The target was the DUF732 domain-containing protein of Mycolicibacter arupensis.

Target sequence: MRPARCVFAAAVVATVFAAPSHADVDTDFAERLHGYGIYGARDYNAWLGKLVCKRLVNGVDHNAFDSVAFVGNNLHGSDTEQAWQFVGTALSTYCPDKTIVLEQAGGIR

Starting antibody Fv, numbered sequentially along each chain: VH: QVQLQESGPGLVEPSGTLSLTCAVSGGSDYVLYYYTWVRQTPGTGLEWIGEIGLERKTKYNPSLKSRVTISVDKSKNQFSLKLSSVIAADTAAYYCARGLLLDPDSAYWGQGTLVTVSS VL: DIQMTQSPSSLSASVGDRVSITCRASQNVGYRLNWYQQKPGKAPKLLINAASNLLSGVPSRVSGSGSGTDFTLTISSLQSEDFATYYCQQNHRDTRTFGQGTKVEIK

The predicted pose of the binder on its target:
């Protein structure tokens, strides 16, 4: 693809870097999940990871335990360890400002 | 820095109870730690005994489950192993380890302690 | 119970050799397979988790592959620090099982 002609409105250069960014971020997420032995459809996992973030932002989930229960019900074939790993990876990938819930789950002190 | 150190009697009589403690220095309280006991003999190599941690859930080697208890004392920053009704085959080097669920690179092991089951 | 069978039990090799160690699980463990290295008098050191994920500080000549029941650890060009015993370990769900180990010795 030659983006120079169709994305010069900052859109050409920014779109080249931005157009793959959704796939790059979601691909990066999938690769990080592979480090925990979590495989499956990339787009489903990315959707689920973003939903973890949205549920915390919207107050549907109030803490990491709620998020882990949600993932456990929706990440087919996962065990409890993998549900925590999924949540932790989703937070650090898609909503780093929400990683505080992991520390709160640890009962800091 | 995090350090783990095993302690306990090095000699246990047959049919008695093997009891070890792993002291953890450094680090912070975190629900996402898991605490593991592993043993090793020249004849059988490494054998996982069990672990405790995630949501305080225990998991035990099925071959040892009827005889093993792993527990955590957070006030002392320690976790322990008890193995009842010991036999000569329980003679081994015993290792403790602590891992972080979200960071496999942050696993720390003790140096191991030999426990001999002999009369 | 999931049994892990490692092959070979020992091998002799020279610096620069390519070596491969295999591990077979008695049941499907997916990608929940770890590789450990152990040197005499030391605790085991995790090299690879999730079948193929290299831990930090592990040289790129070390690699893991496989899924399900069949797994391989490969060292593409053996170095002097690679002479050790290697163990696979499944960590599928509620149990952990080590293979019996593979001793890699200098020829």
């Amino acid at each position: 693809m030659r983006p120079a002609r169709c994305v010069f409105a900052a859109a050409v250069v920014a779109t080249v870097f931005a157009a793959p960014s959704h796939a790059d971020v979601d691909t990066d997420f999938a690769e990080r999940l592979h480090g925990y032995g979590i495989y499956g459809a990339r787009d489903y996992n990315a959707w689920l990871g973003k939903l973890v973030c949205k549920r915390l932002v919207n107050g549907v989930d109030h803490n990491a335990f709620d998020s882990v229960a949600f993932v456990g019900n929706n990440l087919h074939g996962s065990d409890t360890e993998q549900a925590w790993q999924f949540v932790g990876t989703a937070l650090s990938t898609y909503c780093p400002d929400k990683t505080i819930v992991l520390e709160q789950a640890g009962g800091i002190r | 820095q995090v350090q783990l150190q095993e302690s306990g009697p090095g000699l246990v009589e047959p049919s008695g109870t093997l009891s070890l403690t792993c002291a953890v220095s450094g680090g912070s309280d975190y629900v996402l730690y898991y605490y593991t006991w592993v043993r090793q003999t020249p004849g059988t190599g490494l054998e996982w005994i069990g672990e405790i941690g995630l949501e305080r859930k225990t998991k035990y080697n099925p071959s040892l489950k009827s005889r093993v208890t792993i527990s955590v004392d957070k006030s002392k920053n320690q976790f322990s192993l008890k193995l009842s009704s010991v036999i000569a085959a329980d003679t081994a080097a015993y290792y403790c380890a602590r891992g972080l669920l979200l960071d496999p690179d942050s696993a720390y092991w003790g140096q191991g302690t030999l426990v001999t089951v002999s009369s | 119970d999931i049994q892990m069978t490692q092959s070979p039990s020992s091998l002799s090799a020279s610096v620069g050799d390519r070596v491969s160690i295999t591990c077979r699980a008695s049941q499907n463990v997916g990608y929940r397979l770890n590789w450990y290295q152990q040197k005499p008098g030391k605790a085991p050191k995790l090299l690879i988790n999730a079948a193929s994920n290299l831990l930090s500080g592990v040289p790129s000549r070390v690699s893991g592959s496989g899924s399900g029941t069949d797994f391989t650890l490969t060292i593409s060009s053996l170095q002097s620090e690679d002479f050790a015993t290697y163990y696979c370990q499944q960590n599928h769900r509620d149990t952990r099982t080590f293979g019996q180990g593979t001793k890699v010795e200098i020829k």

All structures and outcomes reported here were computational predictions rather than experimental findings.

The H:Y30F + H:L102M + L:S52I variant was predicted to be a much weaker binder than the starting design, the initial baseline (H: and L: mark the binder's heavy and light chains; target residues have no prefix). H:Y30 had rested against E103, and L:S52 had grazed Y39. H:L102, in CDR-H3, had lain against Q85 and G88 while its backbone hydrogen-bonded to Y36. The variant could not be placed reliably on the target, so the responsible edit remained unknown.

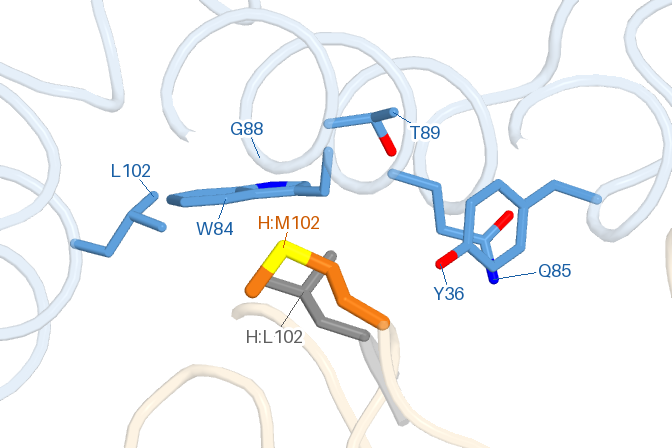
H:L102M near target Y36, Q85 and G88, with the old side chain in gray, the new one in orange and target residues in blue. These views use one predicted model apiece and draw its polar contacts as dashes; the text counts only contacts that most of the models share.

As a variant of the baseline, H:D29N + H:E51D + L:R93K was modelled as an about equally effective binder. Position H:29 made no lasting contact with either side chain, and L:93 stayed at the fringe of D79. Shortening H:E51 removed a close approach to the like-charged E81, but without evident benefit, and the baseline was retained.

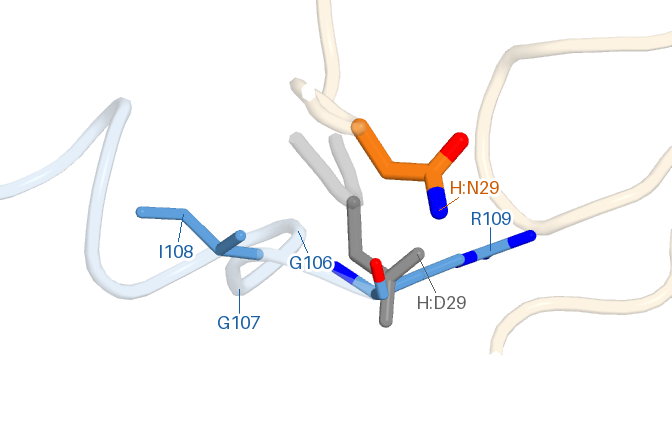
H:D29N with target G106, G107, I108 and R109.

Carrying H:K57I + L:H92Y, the binder formed a predicted interaction that roughly matched that of the baseline. Neither position engaged the target consistently before or after, which probably explained the indifference to such different side chains.

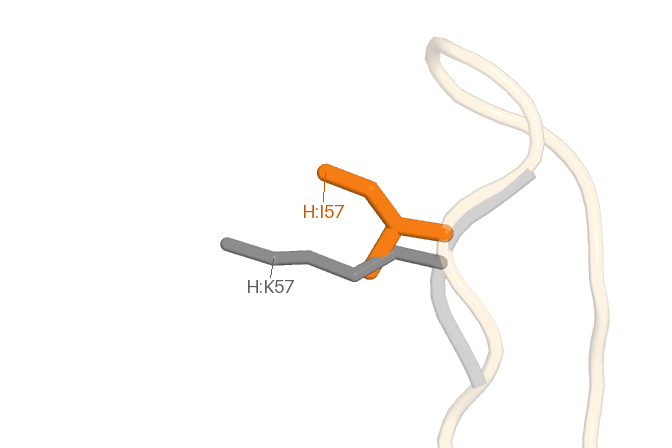
H:K57I, with no target residue close enough to be drawn.

Benchmarked against the baseline, the H:L32F + H:L102V + L:R32K variant ranked far lower for predicted binding, with no dependable pose. H:L32 had contacted W84, and H:L102 had lain against the same helix. L:R32, in CDR-L1, had formed salt bridges with D79 and E81, touched Q82 and hydrogen-bonded to the Y36 backbone. The edits preserved hydrophobicity or charge but altered shape, suggesting that at least one site required a close fit.

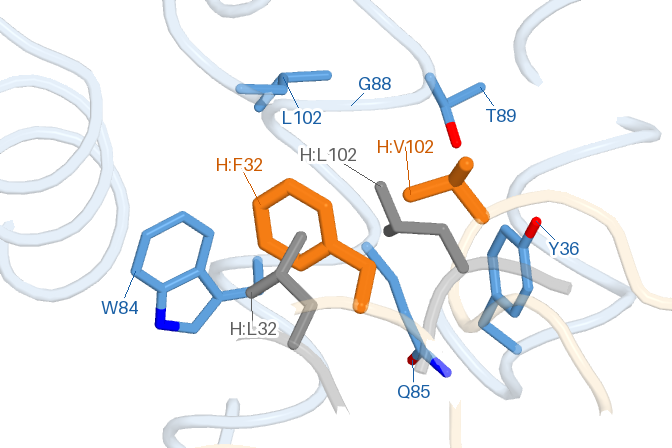
H:L102V and H:L32F with target Y36, W84, Q85, G88 and L102.

After H:K57I + L:R93K, the binder was expected to hold the target about as tightly as the baseline did. H:I57 only brushed T80, and L:K93 only brushed D79. A hydrogen bond appeared between the framework residue H:K74 and the G106 backbone, with no apparent gain. The starting design remained the baseline.

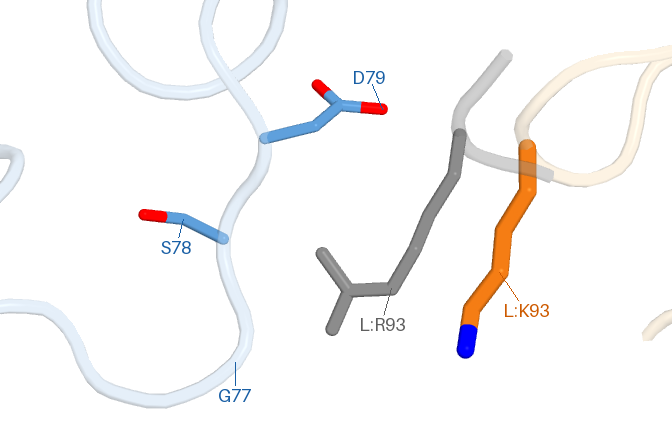
L:R93K with target G77, S78 and D79.

Predicted binding after H:G53L + H:L101I + L:R93K was greatly improved. In CDR-H2, H:L53 reached T80, where glycine had offered no side chain. H:I101 kept the backbone hydrogen bond to Q85 but gave up the leucine's packing against E81, W84 and Q85. L:K93 settled against G77 and made a backbone hydrogen bond to D79. The pose shifted, bringing H:L54 and H:R56 onto F65 and H:L32 onto A105, while H:E55 lost its hydrogen bond to W84. Since L:R93K had appeared in neutral designs, the gain probably needed one or both heavy-chain edits. This design became the baseline.

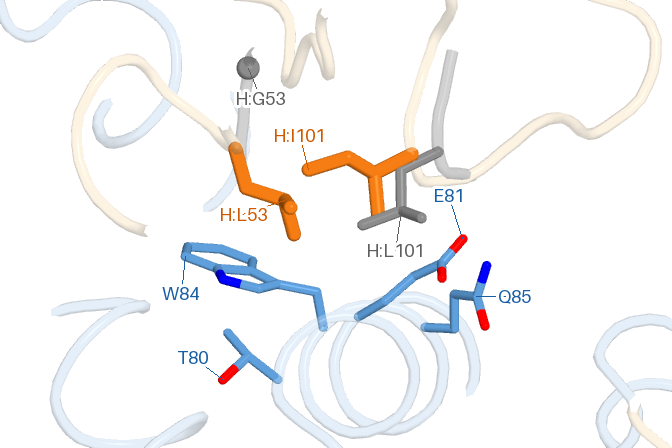
H:L101I and H:G53L with target T80, E81, W84 and Q85.

The H:R56F + H:I101L + L:K93Y variant was predicted to be a far weaker binder than the new baseline. It altered the residues that met F65, Q85 and the G77–D79 loop, and no credible complex emerged. Leucine at H:101 had been compatible with the starting pose, but its effect here could not be separated from that of the new aromatic rings.

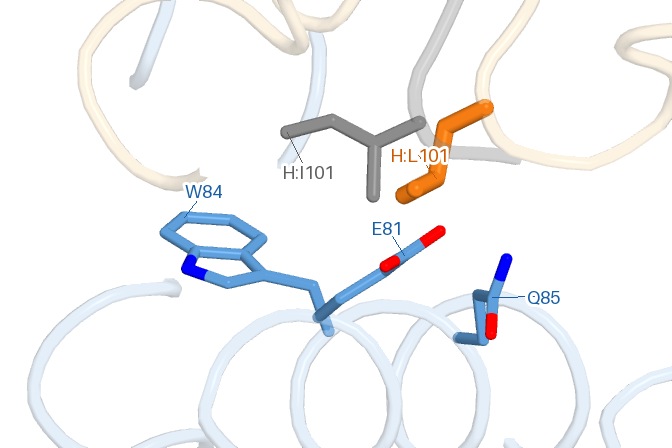
H:I101L with target E81, W84 and Q85.

As a variant of the baseline, H:P104K + L:A50L was a weaker binder in the model. Both original residues had touched the target only lightly. H:K104 now pressed against Y36, and L:L50, in CDR-L2, against Y36 and G37. However, L:N49 lost its hydrogen bond to the G35 backbone, L:R32 left Q82, and L:K93 left G77. The added bulk may have displaced the light chain from more useful contacts.

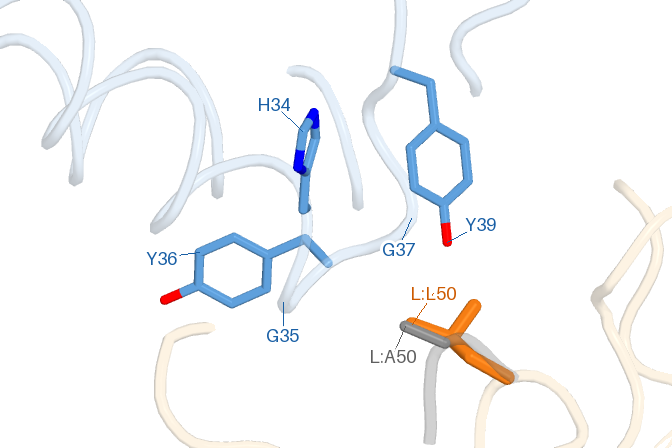
L:A50L with target H34, G35, Y36, G37 and Y39.

Carrying L:R32Y + L:R96N, the binder formed a much weaker predicted interaction than the baseline, and its placement was uncertain. Both arginines had paired with E81, and L:R32 also with D79. Neutral replacements could not form salt bridges, so the acidic patch was plausibly left without adequate partners.

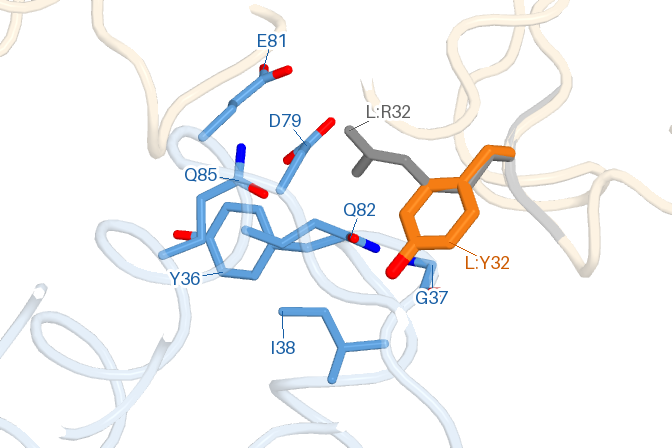
L:R32Y laid onto the earlier design's pose, with target Y36, D79, E81 and Q82.

Benchmarked against the baseline, the H:R56Y + L:R32Y variant ranked far lower for computed binding and yielded no trustworthy pose. Keeping L:R96 was therefore not enough in this combination. The recurrence of L:R32Y cast suspicion on that edit, although disturbing the contact between H:R56 and F65 might also have contributed.

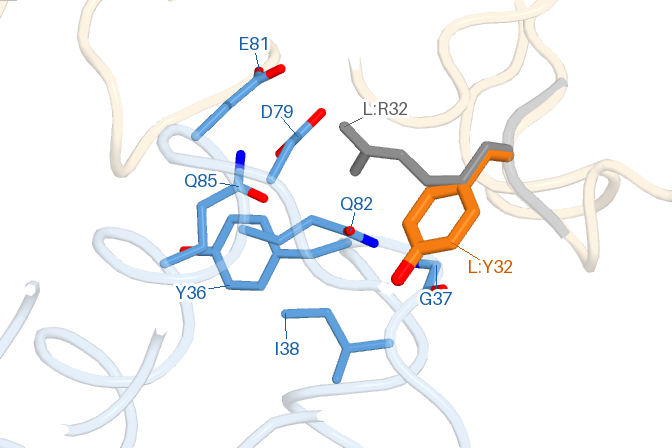
L:R32Y laid onto the earlier design's pose, with target Y36, G37, D79, E81 and Q85.

After L:R32Q + L:N49F, the binder was expected to hold the target far more loosely than the baseline did, and no binding mode was resolved. Glutamine could donate hydrogen bonds but had no charge to offer D79 and E81. Phenylalanine at framework position L:49 could not reproduce the asparagine's hydrogen bond to the G35 backbone. Either loss might have mattered.

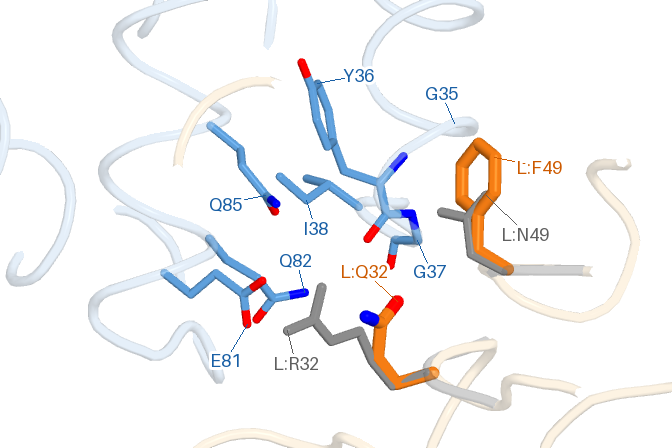
L:R32Q and L:N49F laid onto the earlier design's pose, with target G35, Y36, E81 and Q82.

Predicted binding after H:L32G + L:Y31H + L:K93G was sharply reduced, and the complex could not be modelled with confidence. Glycine removed the CDR-H1 side chain that had fitted against W84, A105 and the target's own L102. Histidine offered Y39 a smaller ring, and L:G93 stripped the side chain beside G77. Lost packing and greater loop flexibility were both plausible causes.

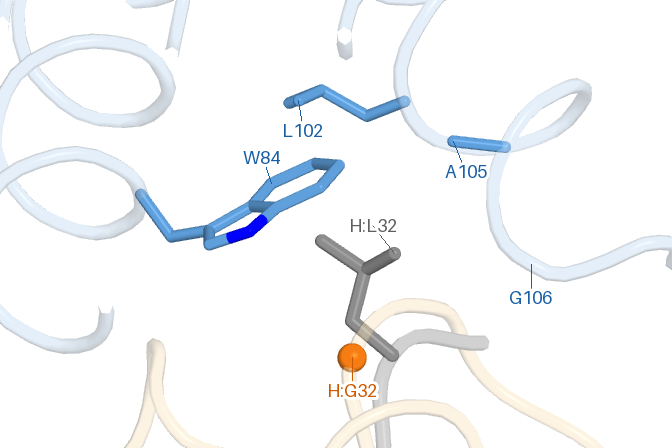
H:L32G with target W84, L102, A105 and G106.

The H:L102Q + L:A50M variant was predicted to be a much weaker binder than the baseline and lacked a well-defined pose. It put a polar amide where leucine had covered Q85 and G88, and a longer side chain beside H34–G37. Methionine, valine and glutamine at H:102 had now all accompanied large losses. This suggested a preference for leucine's shape, although none was tested alone.

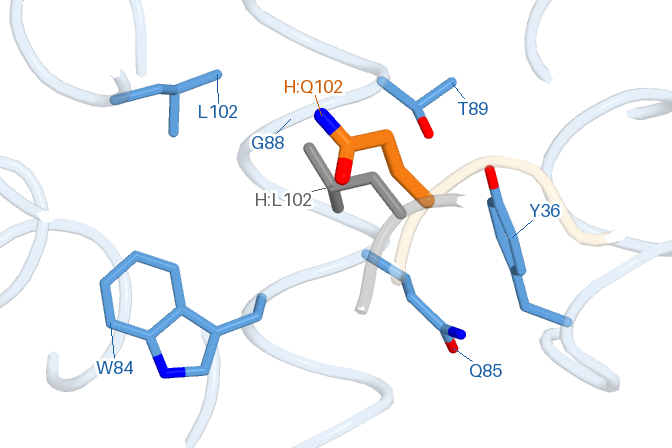
H:L102Q with target Y36, W84, Q85 and G88.

As a variant of the baseline, H:I101V + L:Y31K was computed to be a weaker binder. H:V101 preserved the backbone hydrogen bond to Q85, and L:K31 still lay against Y39, but L:K93 lost its backbone hydrogen bond to D79. The smaller valine or the missing aromatic ring may have loosened the fit, though the contacts did not show which.

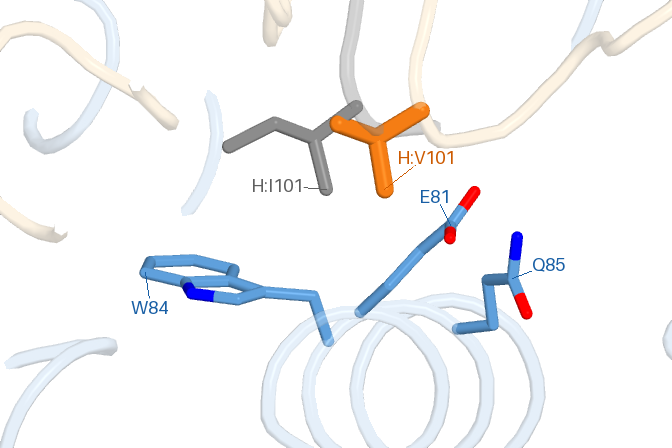
H:I101V with target E81, W84 and Q85.

Carrying L:Y31F + L:R96Q, the binder formed a far weaker modelled interaction than the baseline. L:F31 maintained the contact with Y39, whereas L:Q96, in CDR-L3, lost the salt bridge to E81 and no longer engaged the target. L:K93 also detached from G77 and D79, and a new contact between H:K74 and R109 did not compensate. As with L:R96N, removal of the positive charge was a likely contributor.

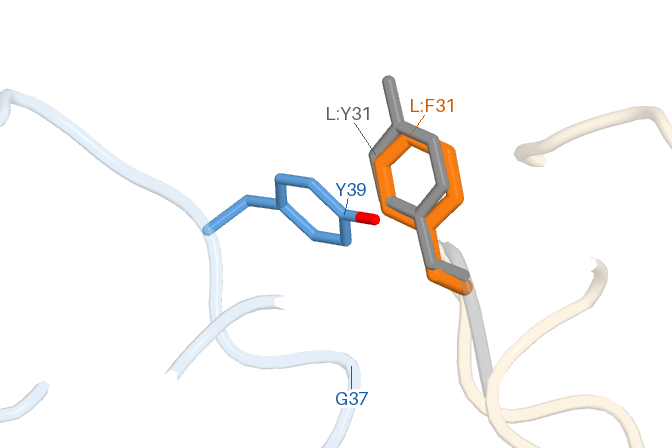
L:Y31F with target G37 and Y39.

Benchmarked against the baseline, the H:K59N + L:D94N variant ranked higher for predicted binding. H:N59 surrendered the lysine's salt bridge with D79. However, L:N94, in CDR-L3, engaged the target where aspartate had not, lying against D79, making a backbone hydrogen bond to it, and bonding to both the backbone and side chain of T80. Removing a negative charge probably let the loop approach this acidic surface, although the edits were not separated. Elsewhere, H:D29 paired with R109, H:I101 reached W84, and H:E51 no longer sat close to E81. Both edits were carried into the baseline.

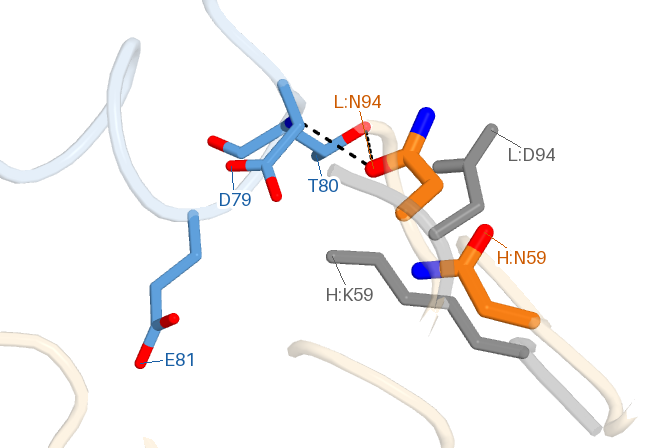
L:D94N and H:K59N with target D79, T80 and E81.

After H:L54F + H:E55S + L:R32K, the binder was expected to hold the target more loosely than the baseline did. H:F54 kept W84 but exchanged F65 for A105, and H:S55 met F65 while H:R56 left it. L:K32 retained the salt bridges to D79 and E81 but lost the arginine's hydrogen bonds to Q85 and the Y36 backbone, along with its contact with G37. Charge alone therefore seemed an incomplete substitute for the guanidinium group, though the CDR-H2 rearrangement may have shared the cost.

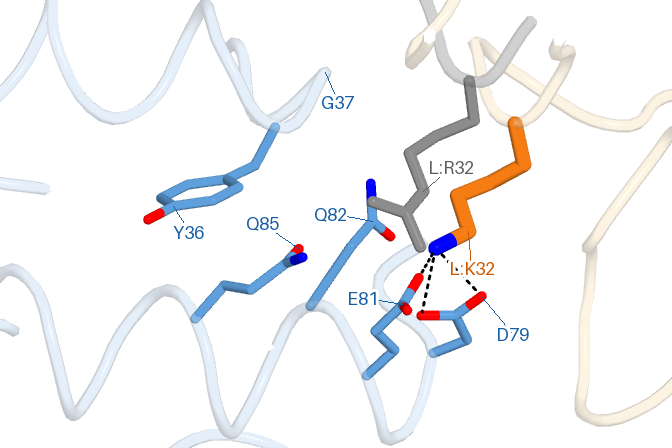
L:R32K with target Y36, G37, D79, E81, Q82 and Q85.

The best design overall combined H:G53L + H:K59N + H:L101I + L:R93K + L:D94N. It was predicted to bind far better than the starting design, with a confidently modelled interface.

Final sequence: VH: QVQLQESGPGLVEPSGTLSLTCAVSGGSDYVLYYYTWVRQTPGTGLEWIGEILLERKTNYNPSLKSRVTISVDKSKNQFSLKLSSVIAADTAAYYCARGLILDPDSAYWGQGTLVTVSS VL: DIQMTQSPSSLSASVGDRVSITCRASQNVGYRLNWYQQKPGKAPKLLINAASNLLSGVPSRVSGSGSGTDFTLTISSLQSEDFATYYCQQNHKNTRTFGQGTKVEIK

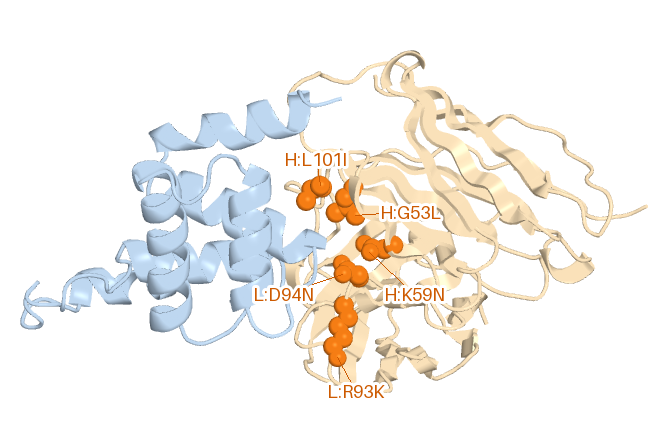
The final complex, with the target in pale blue, the binder in pale orange and side chains differing from the start as orange spheres.

Taken together, the predictions favored a binder that met the acidic D79 and E81 with arginines at L:32 and L:96, the former also hydrogen-bonding to Y36 and Q85. Beside them, they favored a neutral amide at L:94 for D79 and T80, with L:K93 adding a backbone bond. The helical face bearing W84, Q85 and G88, together with nearby F65 and A105, suited aliphatic side chains: leucine at H:32, H:53, H:54 and H:102, and isoleucine at H:101. The H34–Y39 stretch suited asparagines at L:49 and L:53 for its exposed backbone, a small residue at L:50 and tyrosine at L:31.

The predictions disfavored replacing either arginine, reshaping H:L32 or H:L102, placing aromatic rings at H:56, crowding G35–G37 and, by inference, keeping an acid at L:94. Because every design combined several edits, these preferences were best supported where they recurred, as at L:32, L:96 and H:102.